The starting design was an 87-residue minibinder directed against an amniote serine–tRNA ligase, the enzyme that attaches serine to its tRNA. It could not be placed on the target with any confidence.

Target sequence: DIIRQKRLSHVSGHRSYYLRGAGALLQHGLVNFTLNKLVRRGFTPMTVPDLLRGAVFEGCGMTPNATPSQIYNIDPSRFEDLNLAGTAEVGLAGYFMDHTVAVRDLPVRMVCSSTCYRAETDTGKEPRGLYRVHHFTKVEMFGVTGPGLEQSSQLLEDFLSLQVEILTELGLHFRVLDMPTQELGLPAYRKFDIEAWMPGRGRFGEVSSASNCTDFQSRRLHIMFRTEAGELRFAHTVRAARPGPPQSFPSVLQGPGYPRGS

Starting design: MARRRVKKVSIIYNTPDFEIVLLDLENELEAQGLSIEEARSRSFEEDGERLIILVVDGYEYTFRIRREKTPSGKTRYKLIVRVKPLS

All structures described here, and all gains, losses and neutral effects, were computed rather than measured. Each mutant was built on and compared with the template, the best design up to that point. Replacements always refer to binder residues.

## Mutant 1: V9R

The V9R variant was predicted to bind the target better than the starting design. With valine at this position in the first strand, the binder had no defined pose, whereas R9 formed a salt bridge with E183 in a target loop. The long, positively charged side chain probably supplied an anchor that valine could not. This mutant became the template.

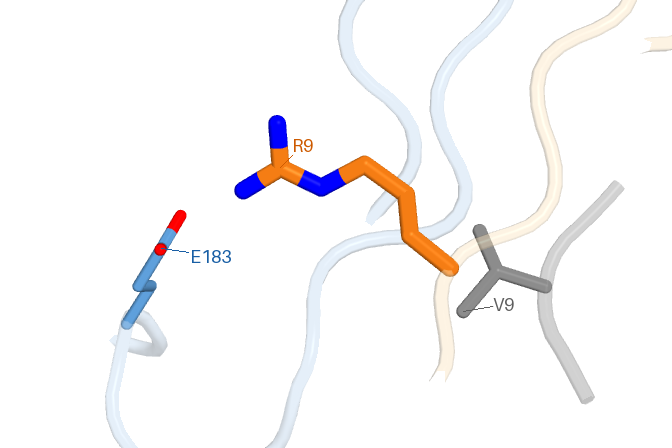
V9R is shown beside target E183, with the old side chain in gray, the new one in orange and the target's residues in blue. In every panel, a dashed line is a polar contact in that particular model; the text counts only contacts that most of the models share.

## Mutant 2: T15Y

With T15Y, the binder appeared in the model to bind far less tightly. T15, further along the first strand, had hydrogen-bonded to target H173 and rested against it. With tyrosine, no reliable pose remained. Its ring may have been too large for a site suited to a short hydroxyl side chain, and T15 was retained.

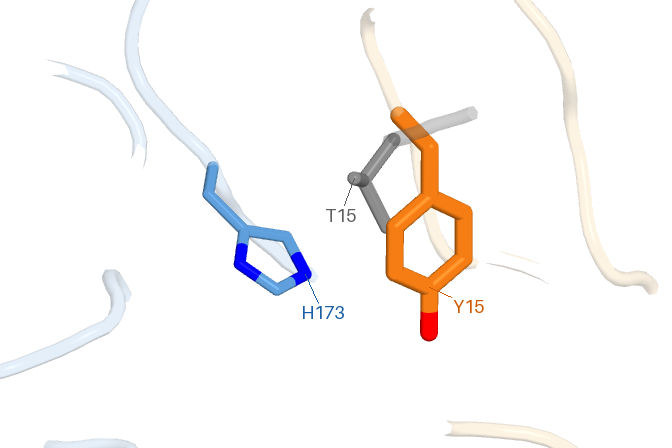
T15Y is shown with target H173.

## Mutant 3: I11L

The I11L variant looked like a worse binder than the template in the predictions. I11, in the first strand, had lain against target R175 and L177, and the leucine variant could not be placed reliably. Both side chains are hydrophobic and equal in size, so shape was the likely difference: the β-branched isoleucine generally suits a strand better. The replacement was dropped.

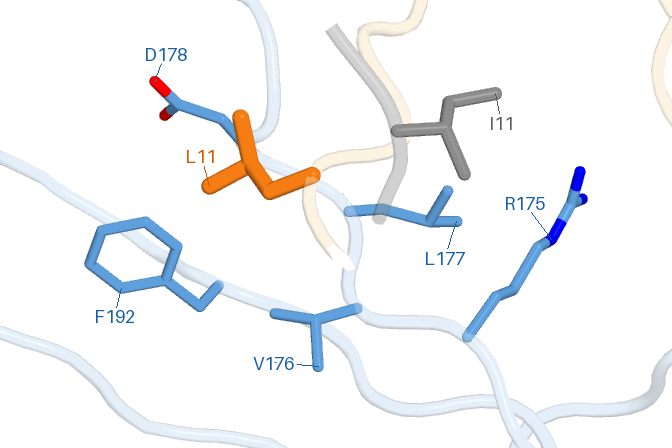
I11L is shown among target R175, V176, L177 and D178.

## Mutant 4: N27R

The N27R variant was expected to bind the target less well. N27, in the first helix, had hydrogen-bonded to the backbone of target G202, and with arginine the pose became uncertain. The short amide probably reached that backbone in a way the longer side chain could not. The template was unchanged.

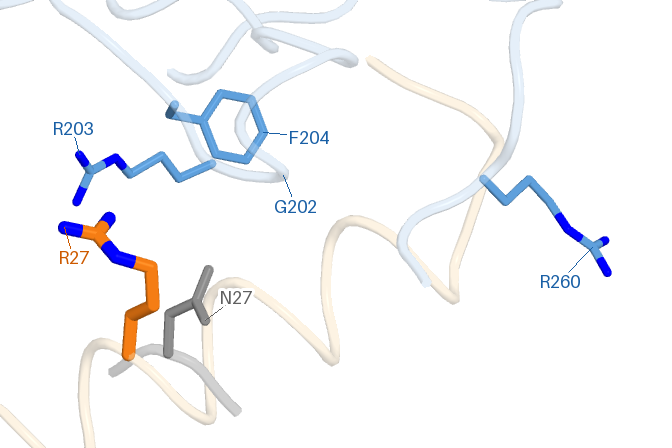
N27R is shown near target G202, R203 and F204.

## Mutant 5: D17P+I20F

With D17P+I20F, the computed binding appeared weaker. The loop residue D17 had only grazed target G257, while I20, in the first helix, had nestled against target H173, W197 and F204. The mutant had no dependable pose. Phenylalanine may have crowded this aromatic patch, or proline may have distorted the loop, but the effects were not separated. Neither replacement was kept.

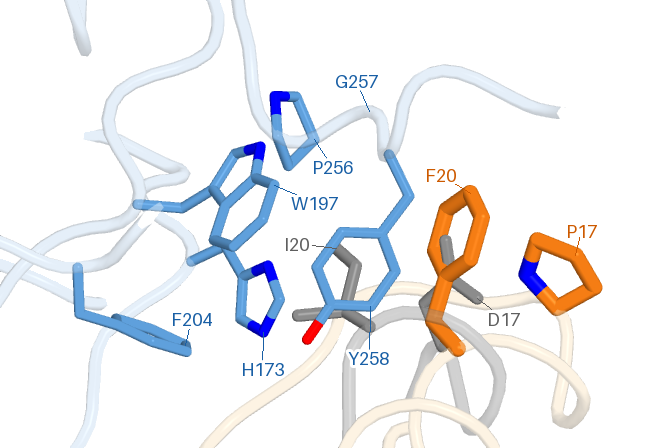
D17P+I20F is shown with target H173, W197, F204 and G257.

## Mutant 6: N14G+L23R

The N14G+L23R variant was modelled as a worse binder than the template. N14, in the first strand, had hydrogen-bonded to target T168 and met target F174 through both packing and a backbone hydrogen bond. L23, in the first helix, had rested on target W197. The mutant lacked a settled pose, which could have reflected the flexibility of glycine, the charge of arginine or both. It was discarded.

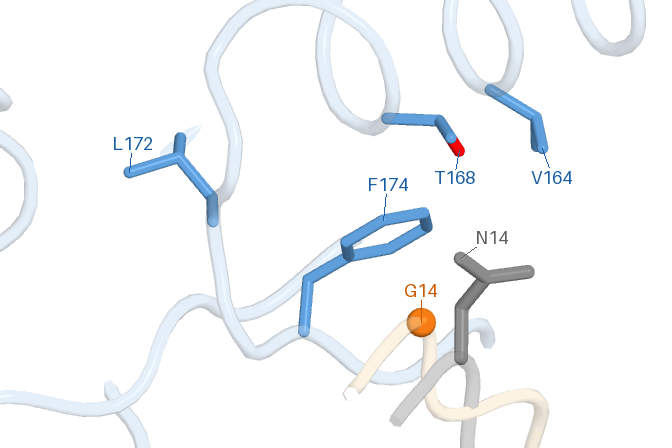
N14G is shown with target V164, T168, L172 and F174.

## Mutant 7: L23D

The L23D variant was predicted to bind the target far worse. Leucine had covered part of target W197, and with aspartate no credible pose was found. A short, charged side chain is costly to bury and was probably a poor partner for the indole ring. L23 stayed in the template.

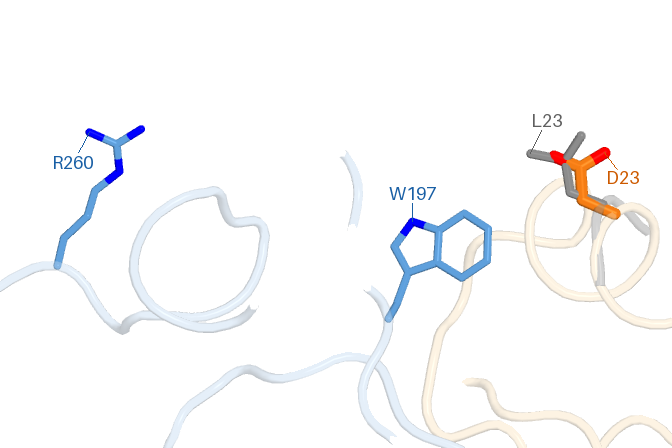
L23D is shown near target W197 and R260.

## Mutant 8: N14Y

With N14Y, the binder appeared to bind far more tightly in the model. Tyrosine gave up the asparagine's hydrogen bond to target T168, but kept the backbone bond to target F174 and packed against V164, F174 and V176. Binder S10 also gained a backbone hydrogen bond to target D178. The ring probably filled a hydrophobic patch between a target helix and strand, steadying the pairing of binder and target strands. This mutant became the template.

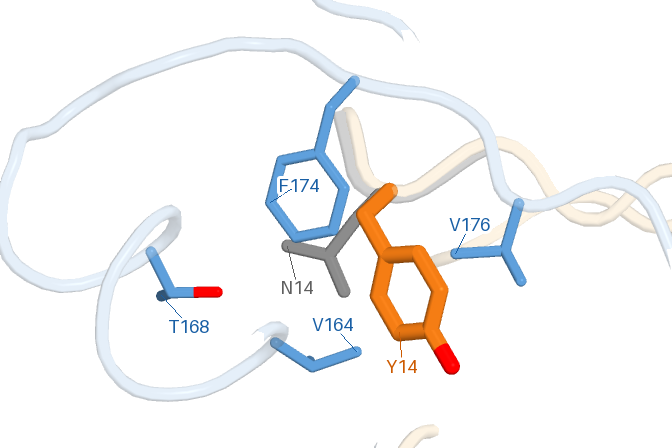
N14Y is shown with target V164, T168, F174 and V176.

## Mutant 9: K8E+Y14N

The K8E+Y14N variant looked, by prediction, like a far worse binder than the template. K8, in the first strand, had just brushed target P180, and glutamate made no lasting contact. N14 recovered its bond to target T168 but lost the tyrosine's packing on V164 and V176, and the bond between binder S10 and target D178 disappeared. Given mutant 8, removing the tyrosine probably explained much of the decline, although K8E may have contributed. Both replacements were dropped.

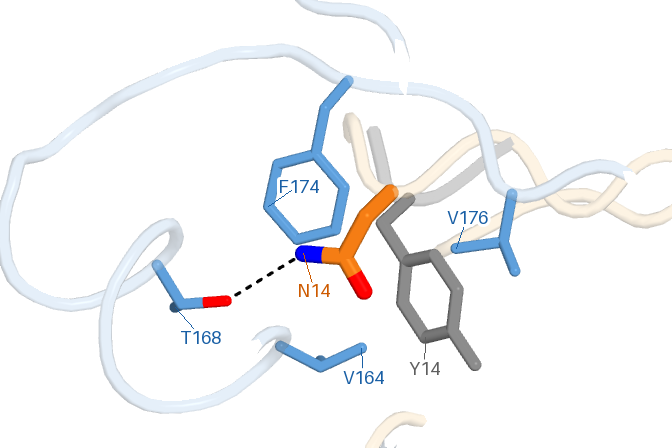
Y14N is shown with target V164, T168, F174 and V176.

## Mutant 10: D24E

The D24E variant was expected to bind the target worse. At this position in the first helix, both acids formed a salt bridge with target R175 and leaned on target F204. Binder Y13 gained a hydrogen bond to R175 and binder K74 settled against target T168, but binder S10 lost its backbone bond to target D178. The longer side chain may have nudged the paired strands out of alignment. D24 was retained.

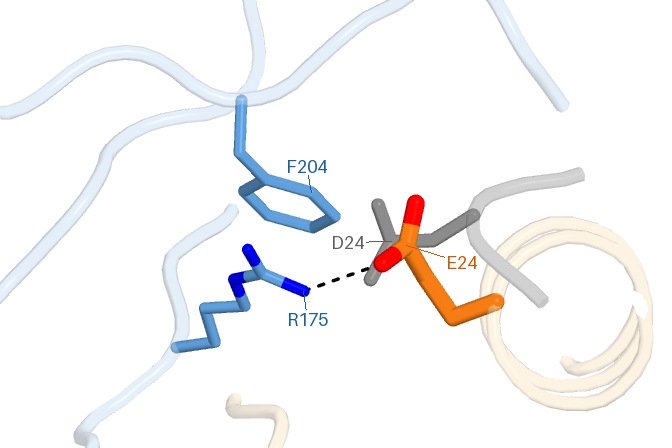
D24E is shown with target R175 and F204.

## Mutant 11: K74M

With K74M, the binder appeared to bind about as tightly in the model. K74, in the fifth strand, had made only glancing contact with target T168. Methionine packed against that residue, and binder E28 gained a salt bridge with target R175. These additions brought no clear predicted benefit, and the template kept its lysine.

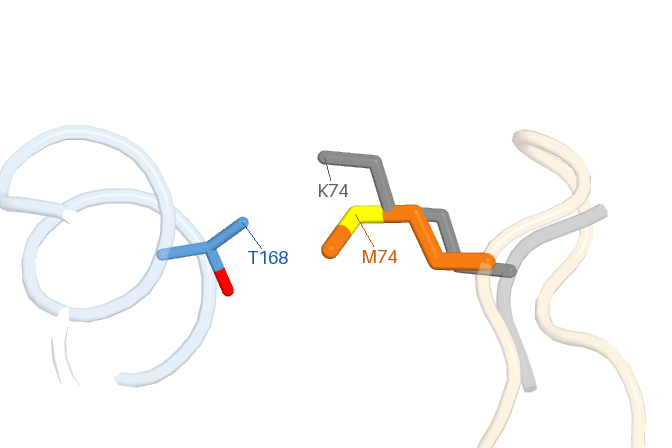
K74M is shown beside target T168.

## Mutant 12: Y14P

The Y14P variant was computed to be a worse binder than the template. Proline still touched target V164 and F174, but lost the contact with V176 and the backbone bond to F174, consistent with its small ring and lack of an amide hydrogen. The pose shifted, parting binder Y13 from target F204 and binder T15 from target H173. New hydrogen bonds from binder Y13 to target R175 and binder D24 to H173, and a salt bridge from binder E28 to R175, apparently did not compensate. Y14 was retained.

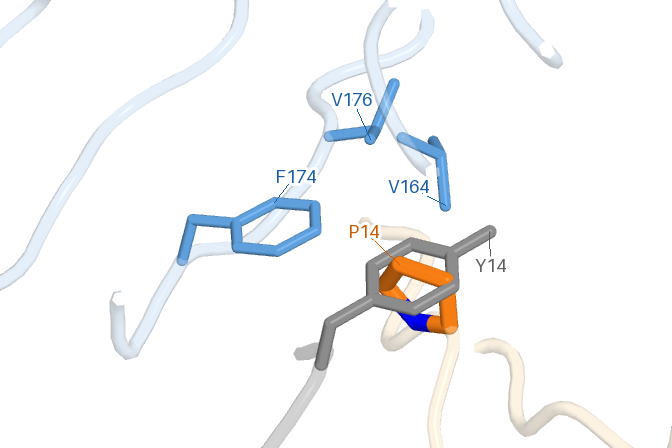
Y14P is shown with target V164, F174 and V176.

## Mutant 13: I11L+N27I

The I11L+N27I variant was predicted to bind the target less well. On this template, L11 lay against target R175 and L177 just as isoleucine had. I27 packed against target R203, but could not reproduce the asparagine's hydrogen bond to the backbone of G202. That loss was a plausible cause, although I11L had been unfavorable alone and may have shared responsibility. Neither replacement was carried forward.

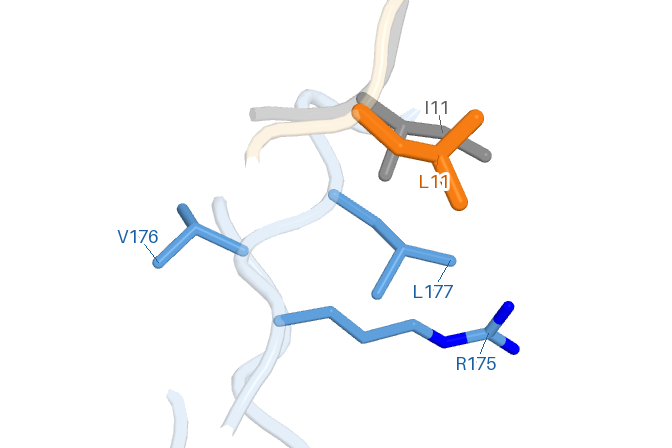
I11L is shown with target R175, V176 and L177.

## Mutant 14: S10R+I12T

With S10R+I12T, the modelled binding appeared tighter. Both positions lay in the first strand and kept their backbone hydrogen bonds, R10 to target D178 and T12 to target V176. Elsewhere, binder K74 came to rest on target T168. Arginine near an aspartate could be electrostatically favorable, and threonine suits strands, but the contacts did not clearly explain the gain or assign it to either replacement. This mutant became the template.

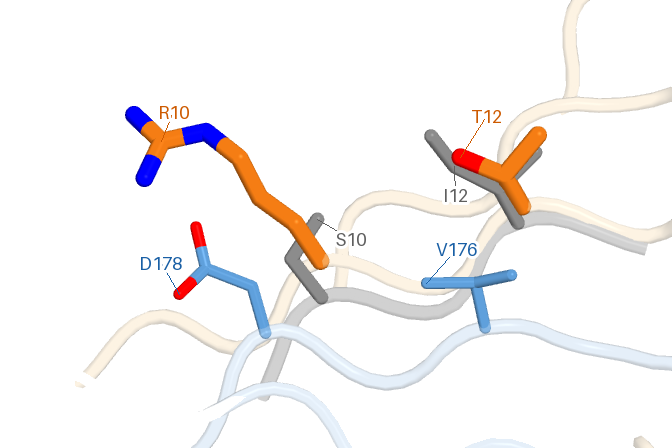
S10R+I12T is shown with target V176 and D178.

## Mutant 15: L23Q+E30R

The L23Q+E30R variant looked like a better binder than the template in the predictions. L23 had touched target W197 and P259, and glutamine kept only the W197 contact. Unlike aspartate, it is neutral and long enough to lie along the ring, which may explain why it was tolerated. Position 30, also in the first helix, had no persistent target contact before or after. The contacts therefore did not account for the improvement, and both replacements were carried forward together.

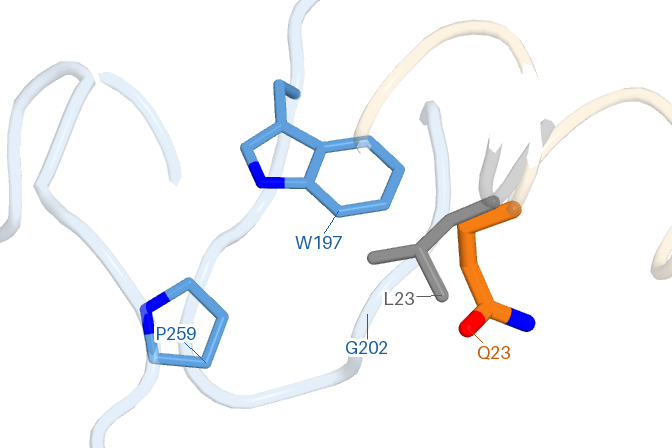
L23Q is shown with target W197, G202 and P259.

## The final design and the target's preferences

The best design overall was V9R+S10R+I12T+N14Y+L23Q+E30R. It had a confidently modelled interface and was predicted to bind far better than the starting design.

Final design: MARRRVKKRRITYYTPDFEIVLQDLENELRAQGLSIEEARSRSFEEDGERLIILVVDGYEYTFRIRREKTPSGKTRYKLIVRVKPLS

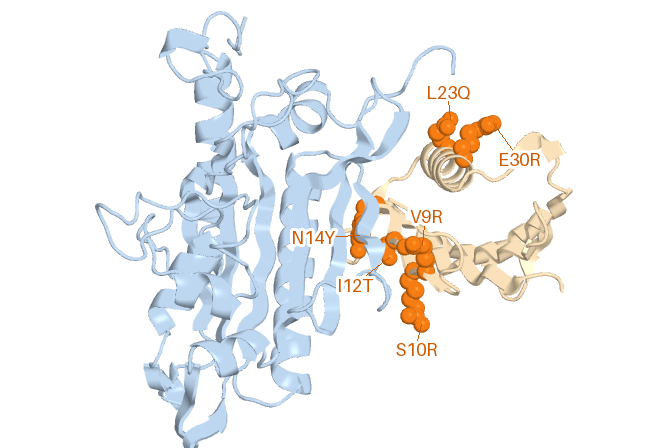
The final complex is shown with the target in pale blue, the binder in pale orange and the side chains that differ from the start as orange spheres.

The predictions favored a binder strand paired with the target's, through backbone hydrogen bonds from binder positions 10, 12 and 14 to target D178, V176 and F174. Along this strand, they favored a positive side chain at 9 for target E183, isoleucine at 11 against R175 and L177, a large aromatic ring at 14 over V164, F174 and V176, and a small hydroxyl side chain at 15 for H173. Binder Y13, which was never varied, packed against target R175 and F204.

The first helix formed the other main part of the interface. Here the predictions favored keeping isoleucine at 20 against target H173, W197 and F204, an uncharged leucine or glutamine at 23 on W197, aspartate at 24 for R175, and asparagine at 27 for the G202 backbone. Binder E28 also paired with target R175, while V6 and K74 made peripheral contacts with target P180 and T168.

The predictions argued most strongly against bulk at binder position 15, aspartate at 23 and giving up the aromatic ring at 14. Even the conservative replacements I11L and D24E were disfavored, suggesting that this surface was sensitive to side-chain shape and length as well as to charge and hydrophobicity.